# Fitting a nanobody to the helix and strand of an acylphosphatase

How does a binder grip a surface that is partly charged and partly greasy? On this acylphosphatase from Echinimonadaceae, a helix bearing acidic and amide side chains runs beside a strand with hydrophobic patches and exposed backbone. The acids need partners to repay the water they lose on burial, while the nonpolar patches need a close fit.

The target sequence: MSQAAFKGYISGLVQGVGFRFHTMQKAQQLYLNGYAENLADGRVCVYAEGEMNHLQNLVDWLEEGPPSAQVSTITVEWQEQIGIEGFDIR

The starting nanobody, numbered sequentially rather than by an antibody scheme: QVQLVESGGGLVQAGGSLRLSCAASRRTDDFFAMAWFRQAPGKEREFVAKIYWIGGSTTYGDSVKGRFTISRDKGKNTVYLQMDSLKPEDTAVYYCAAKGLTIERGPRGPYNYWGQGTQVTVSS

Here is the predicted structure of the unmutated complex.
């Protein structure tokens, strides 16, 4: 089982709709560490690290997001893990 | 631009096997996943199988689980669908689809690239 990380940039109606909170809940269910943060340009940035299979499942979930969100685009950038404990909302 | 080209379809008797291929026109290191869908006359398009391009894990539709196997050869920019124990109900046009590392949600869903399809016909 391979360990990996990604940084995702989510565009759309994604701030002020509980996106970061629901991402944290999903990441916890998938045993993933990282963070979710609102960006000044209106996007959400998600960093996640853990098992590759679980990371891929998180990306699939982020394509839809929580019911109140309207995701238009997600860009995924695979990278090396940075060693975060837990999953923060920033 | 990426083009997906399916091949390997044809006529086969029930219980037989076919192997479908889908070649991408460009390197696929910017894909997130590739998948097979199928559509029988008068029915909605049905998910068949998905493979995550980098990690290689797979997901199958319930009607094909245990009989079909999706695989890929990253060096050939190709995804395969091995279809065993074929049934007349598997008769359909089979489509290859892909989504990249930039996934755009639109009316057509998250798969941005589609092939033209290849016919599979299973006689009883």

Every structure and binding effect described here was predicted by computation, not measured. Each mutant was built on, and compared with, the best design so far.

## Y52I, K99R and L101I

Changing Y to I at position 52, K to R at 99 and L to I at 101 made the nanobody far less likely to bind, by the model. In CDR2, Y52 had hydrogen-bonded to target N57 and D60. In CDR3, K99 had formed salt bridges with target D60 and E63, and L101 had paired its backbone with target V76. The mutant had no reliable pose, so no single mutation could be blamed.

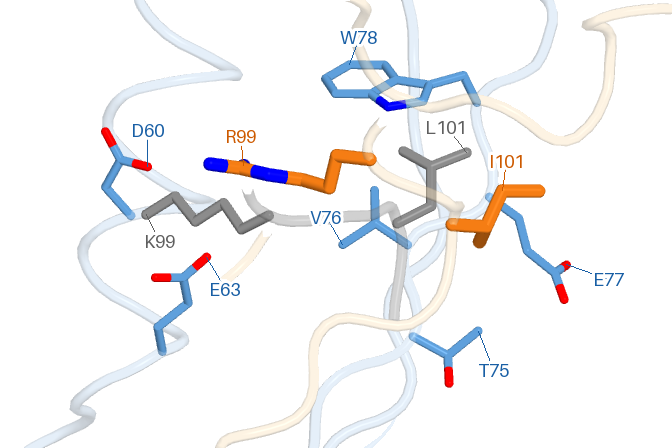
L101I and K99R near target D60, E63 and V76, with old side chains gray, new ones orange and target residues blue. Each close-up shows one of several predicted models, with close polar atoms joined by dashes; the text goes by what most predictions agree on, which may be fewer bonds.

## I54T, G55H and I103V

A mutant with I to T at position 54, G to H at 55 and I to V at 103 ranked far lower. I54 had rested on target W78, G55 had grazed target M52 and Q56, and I103 had lain against target E63 and I74. Trimming the isoleucines or crowding position 55 might have hurt, but the complex was too uncertain to say.

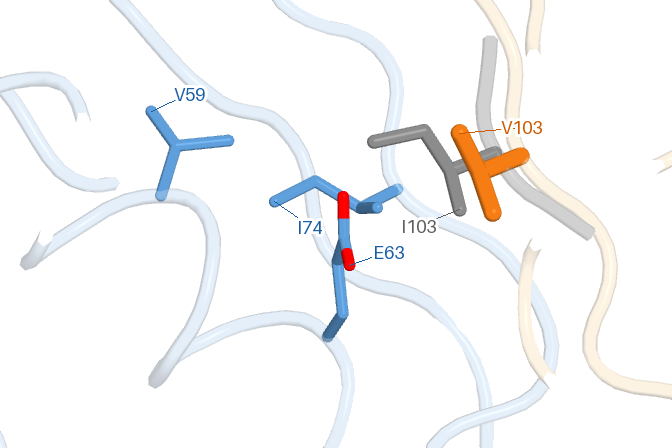
I103V beside target V59, E63 and I74.

## I54W

I to W at position 54 left the ranking about level, and was not kept. The larger ring reached target M52 as well as W78, but the added contact brought no clear benefit.

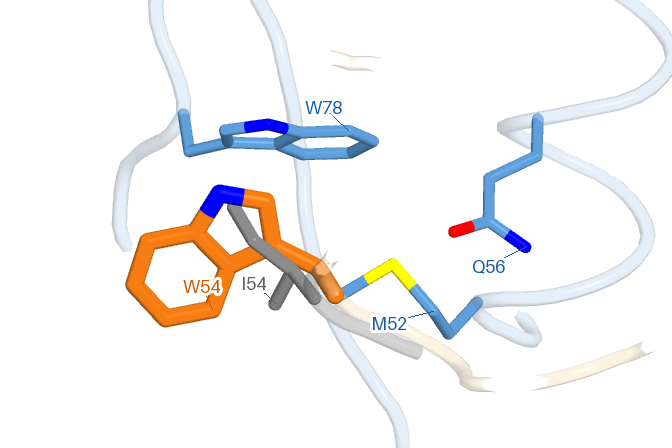
I54W beside target M52, Q56 and W78.

## F32Y

F to Y at position 32, in CDR1, scored about the same and was set aside. The ring stayed against target V59 and W78, and tyrosine added hydrogen bonds to target D60 and the Q56 backbone. Binder K99 lost its salt bridge to D60, however, so gain and loss may have cancelled.

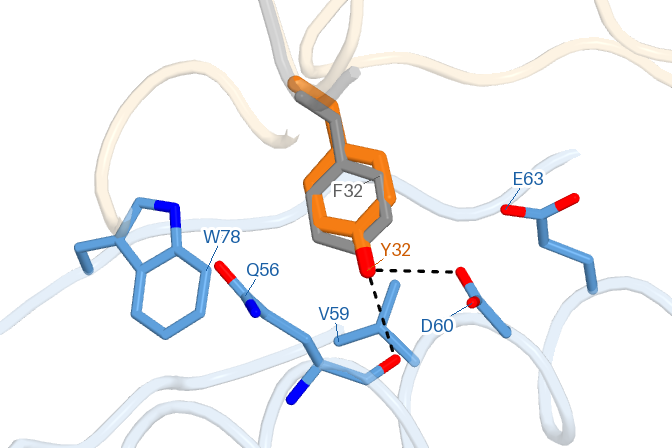
F32Y among target Q56, V59, D60 and W78.

## I54K

With I to K at position 54, the design ranked higher and became the best so far. Lysine lay against target M52 and W78, as tryptophan had, so those contacts alone did not explain the gain. Its positive charge may have suited this acidic face, although no salt bridge appeared.

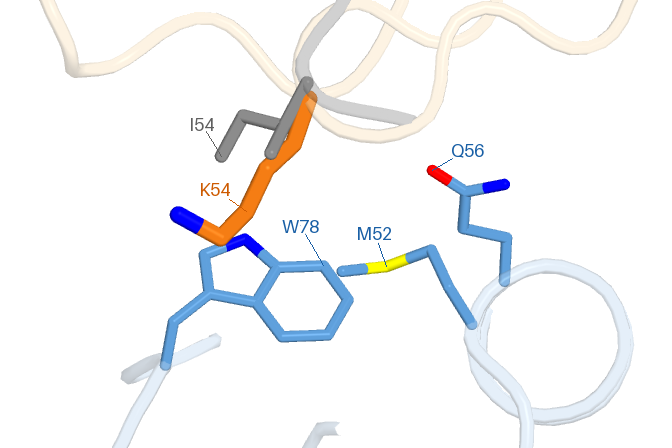
I54K beside target M52, Q56 and W78.

## F32V

F to V at position 32 was far inferior by the score. Phenylalanine had spanned target Q56, V59 and W78, whereas valine only brushed Q56. Binder G55 also lost its backbone hydrogen bond to Q56. Valine was probably too short to fill the space between helix and strand.

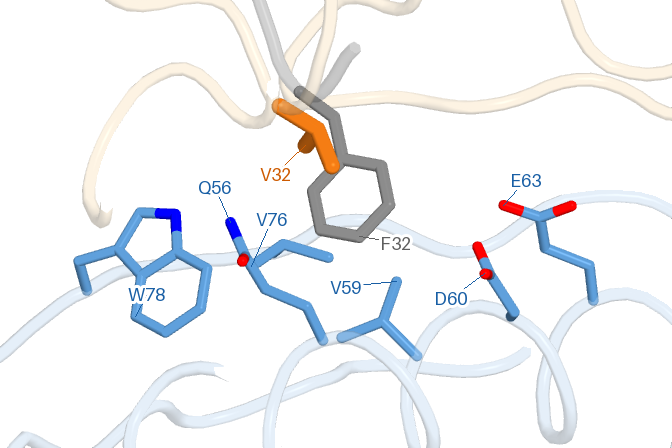
F32V among target Q56, V59 and W78.

## Y52L

The ranking fell sharply with Y to L at position 52. Leucine still touched target Q56 but gave up tyrosine's packing and hydrogen bond with D60, and binder S57 lost its hydrogen bonds to target N53 and Q56. A purely hydrocarbon side chain seemed a poor match for this polar stretch of helix.

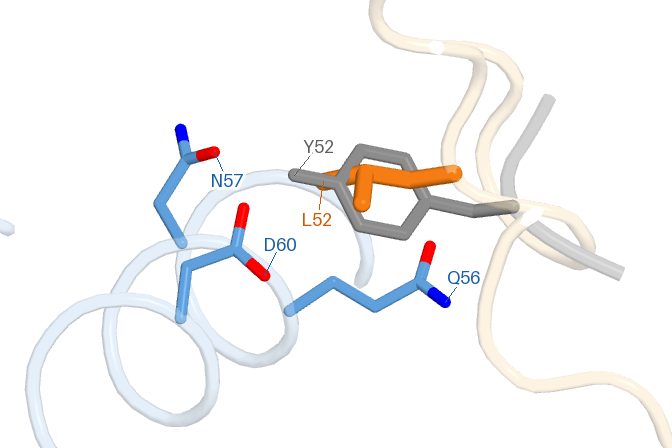
Y52L facing target Q56, N57 and D60.

## Y52W, S57G and R105S

Together, Y to W at position 52, S to G at 57 and R to S at 105 ranked lower. W52 kept a hydrogen bond to target D60 and spread onto N53 and N57. G57 held target N53 through its backbone but let go of Q56. S105 preserved the backbone pairing with target S72 and hydrogen-bonded to the V71 backbone, but lost arginine's contacts with E63. The cost could not be assigned to any one mutation.

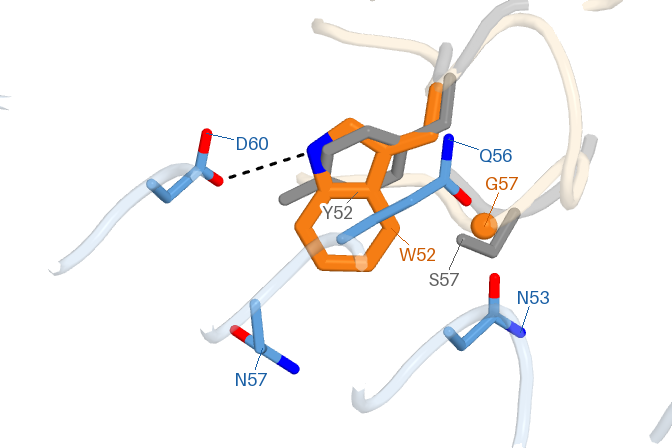
Y52W and S57G near target N53, Q56, N57 and D60.

## I103L

I to L at position 103 made binding less likely, by the model. Leucine retained the packing against target E63 and the backbone pairing with I74, and even packed against I74, so the contacts offered no explanation. Isoleucine's branch near the backbone may better support a strand-like shape.

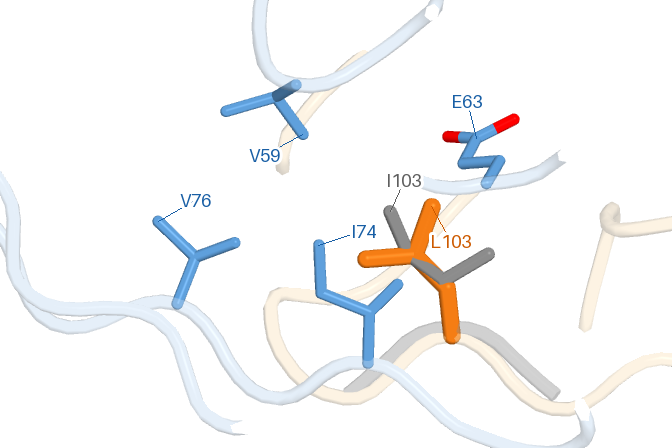
I103L beside target V59, E63, I74 and V76.

## K50H

The mutant with K to H at position 50 ranked much lower. This CDR2 lysine had formed a salt bridge with target D60, which the shorter, mostly neutral histidine would struggle to replace. That remained an inference, since the model found no dependable pose.

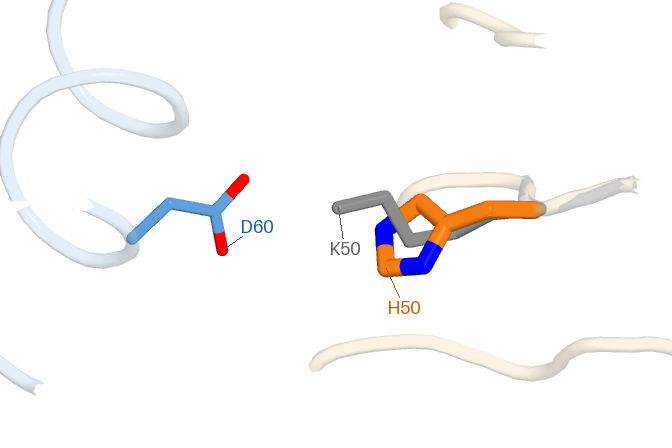
K50H near target D60, laid onto the earlier design's pose.

## P107V

P to V at position 107 proved far inferior by the score, and the mutant could not be placed with confidence. P107 had made no lasting contact with the target. Its rigid ring may instead have shaped CDR3 for pairing with the target strand.

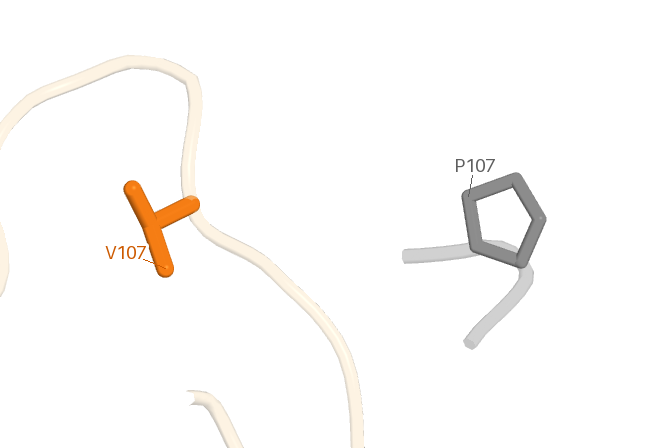
P107V laid onto the earlier design's pose, with no target residue close enough to draw.

## N112G

N to G at position 112 ranked higher and joined K54 in the best design so far. Neither residue touched the target consistently, leaving the gain unexplained by contacts. Glycine permits unusual backbone angles and might have eased strain near the end of CDR3.

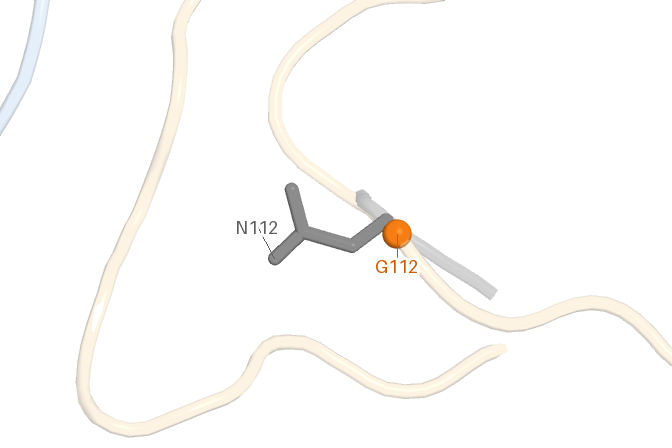
N112G, with no target residue close enough to draw.

## W53M

Changing W to M at position 53 lowered the ranking. Neither side chain held a steady contact with the target, but the backbone hydrogen bond to target Q56 shifted from binder G55 to K54, and binder P110 settled against target E63. The tryptophan may have helped position CDR2.

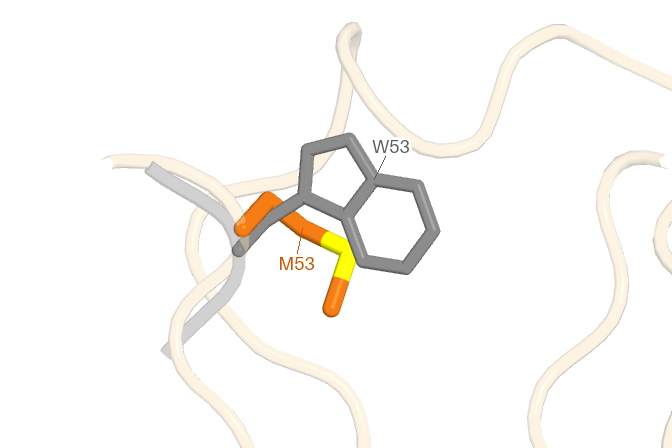
W53M, with no target residue close enough to draw.

## F32Y, S57G and P110G

Combining F to Y at position 32, S to G at 57 and P to G at 110 was superior by the score, and all were carried forward. Y32 again hydrogen-bonded to target D60 and the Q56 backbone, while binder K99 lost its bridge to D60 but kept the one to E63. G57 gave up serine's hydrogen bond to target N53, and G110 lost proline's faint touch on E63. F32Y alone had been neutral in an earlier background and S57G had appeared in a lower-ranked mutant, so the credit belonged to the combination.

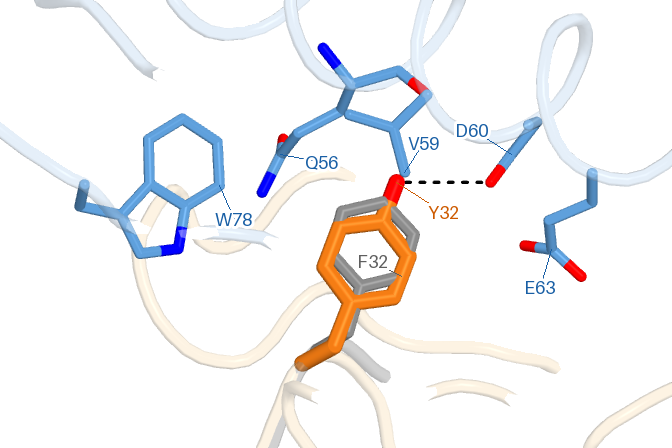
F32Y among target Q56, V59, D60 and W78.

## K50Y, K99M and I103T

K to Y at position 50, K to M at 99 and I to T at 103 left the design far less likely to bind, by the model. The lysines had paired with target D60 and E63, respectively, and I103 had packed against E63 and I74. Removing both charges was a plausible cause, but no trustworthy pose emerged and the mutations' effects could not be separated.

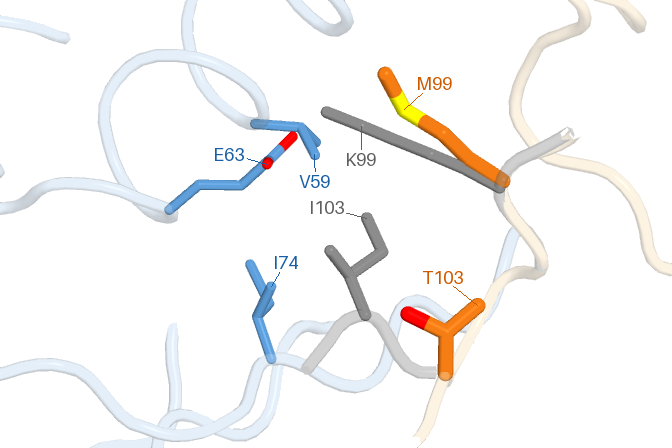
I103T and K99M near target V59, E63 and I74, laid onto the earlier design's pose.

## Y32D

Y to D at position 32 ranked far lower. The ring's packing on target V59 and W78 disappeared along with its hydrogen bonds, and aspartate put a negative charge near target E63. Repulsion probably compounded the loss of bulk seen with valine.

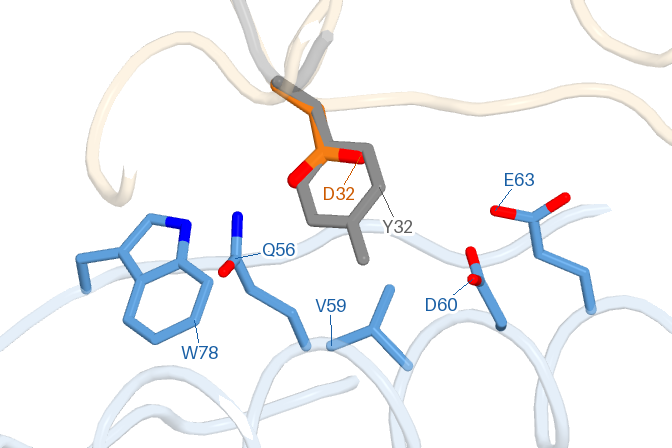
Y32D among target V59, D60, E63 and W78.

## K50R, G55N and L101W

K to R at position 50, G to N at 55 and L to W at 101 gave a mutant far inferior by the score. N55 gained packing on target M52 and hydrogen bonds to N53 and Q56, while W101 kept its hold on target V76 and reached W78. R50, though positive, made only glancing contact with target D60. The lost salt bridge may have outweighed the additions, though either larger residue could also have fitted poorly.

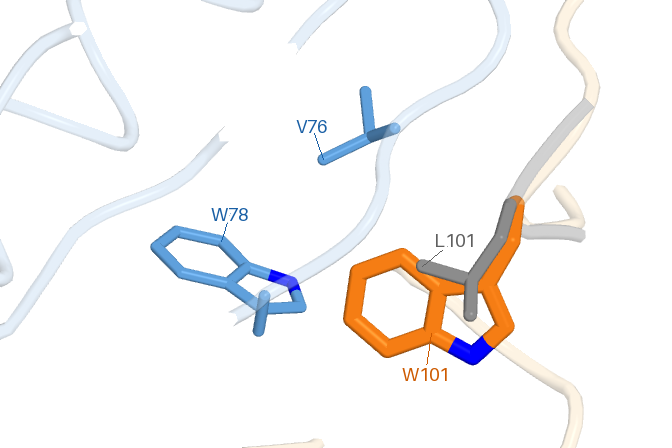
L101W beside target V76 and W78.

## What this target wants from a binder

The best design overall carried F32Y, I54K, S57G, P110G and N112G. It ranked far higher than the start and had a confidently predicted interface.

Its sequence: QVQLVESGGGLVQAGGSLRLSCAASRRTDDFYAMAWFRQAPGKEREFVAKIYWKGGGTTYGDSVKGRFTISRDKGKNTVYLQMDSLKPEDTAVYYCAAKGLTIERGPRGGYGYWGQGTQVTVSS

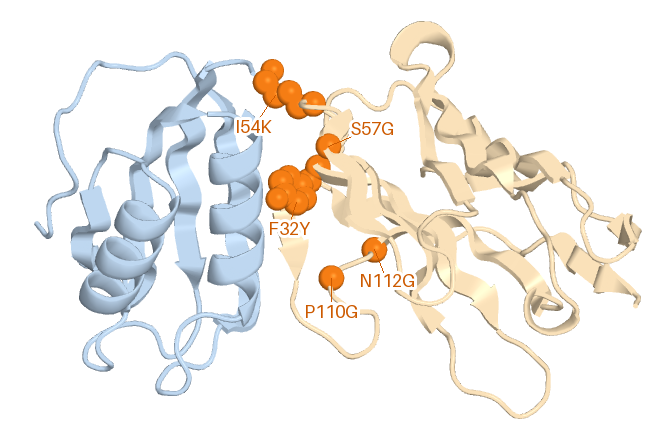
The final complex, with the target pale blue, the binder pale orange and the side chains that differ from the start as orange spheres.

Along the helix, the predictions favored positive charges and hydrogen-bonding aromatics: binder K50 and Y52 met target D60, K99 met E63, and R105 met E64. Position 32 did best with an aromatic ring against target V59 and W78, and lysine led the residues tried at 54, beside target M52 and W78.

Along the strand, the favored design paired the backbones of binder L101, I103 and R105 with target V76, I74 and S72, while T102 hydrogen-bonded to target T75. Isoleucine was preferred to leucine at 103. Away from the contacts, the predictions favored keeping binder W53 and P107 and placing glycine at 112.

They argued against small or acidic residues at 32, leucine at 52, and replacing K50, which lost ground in every mutant that changed it. Extra contacts alone did not reliably improve predicted binding.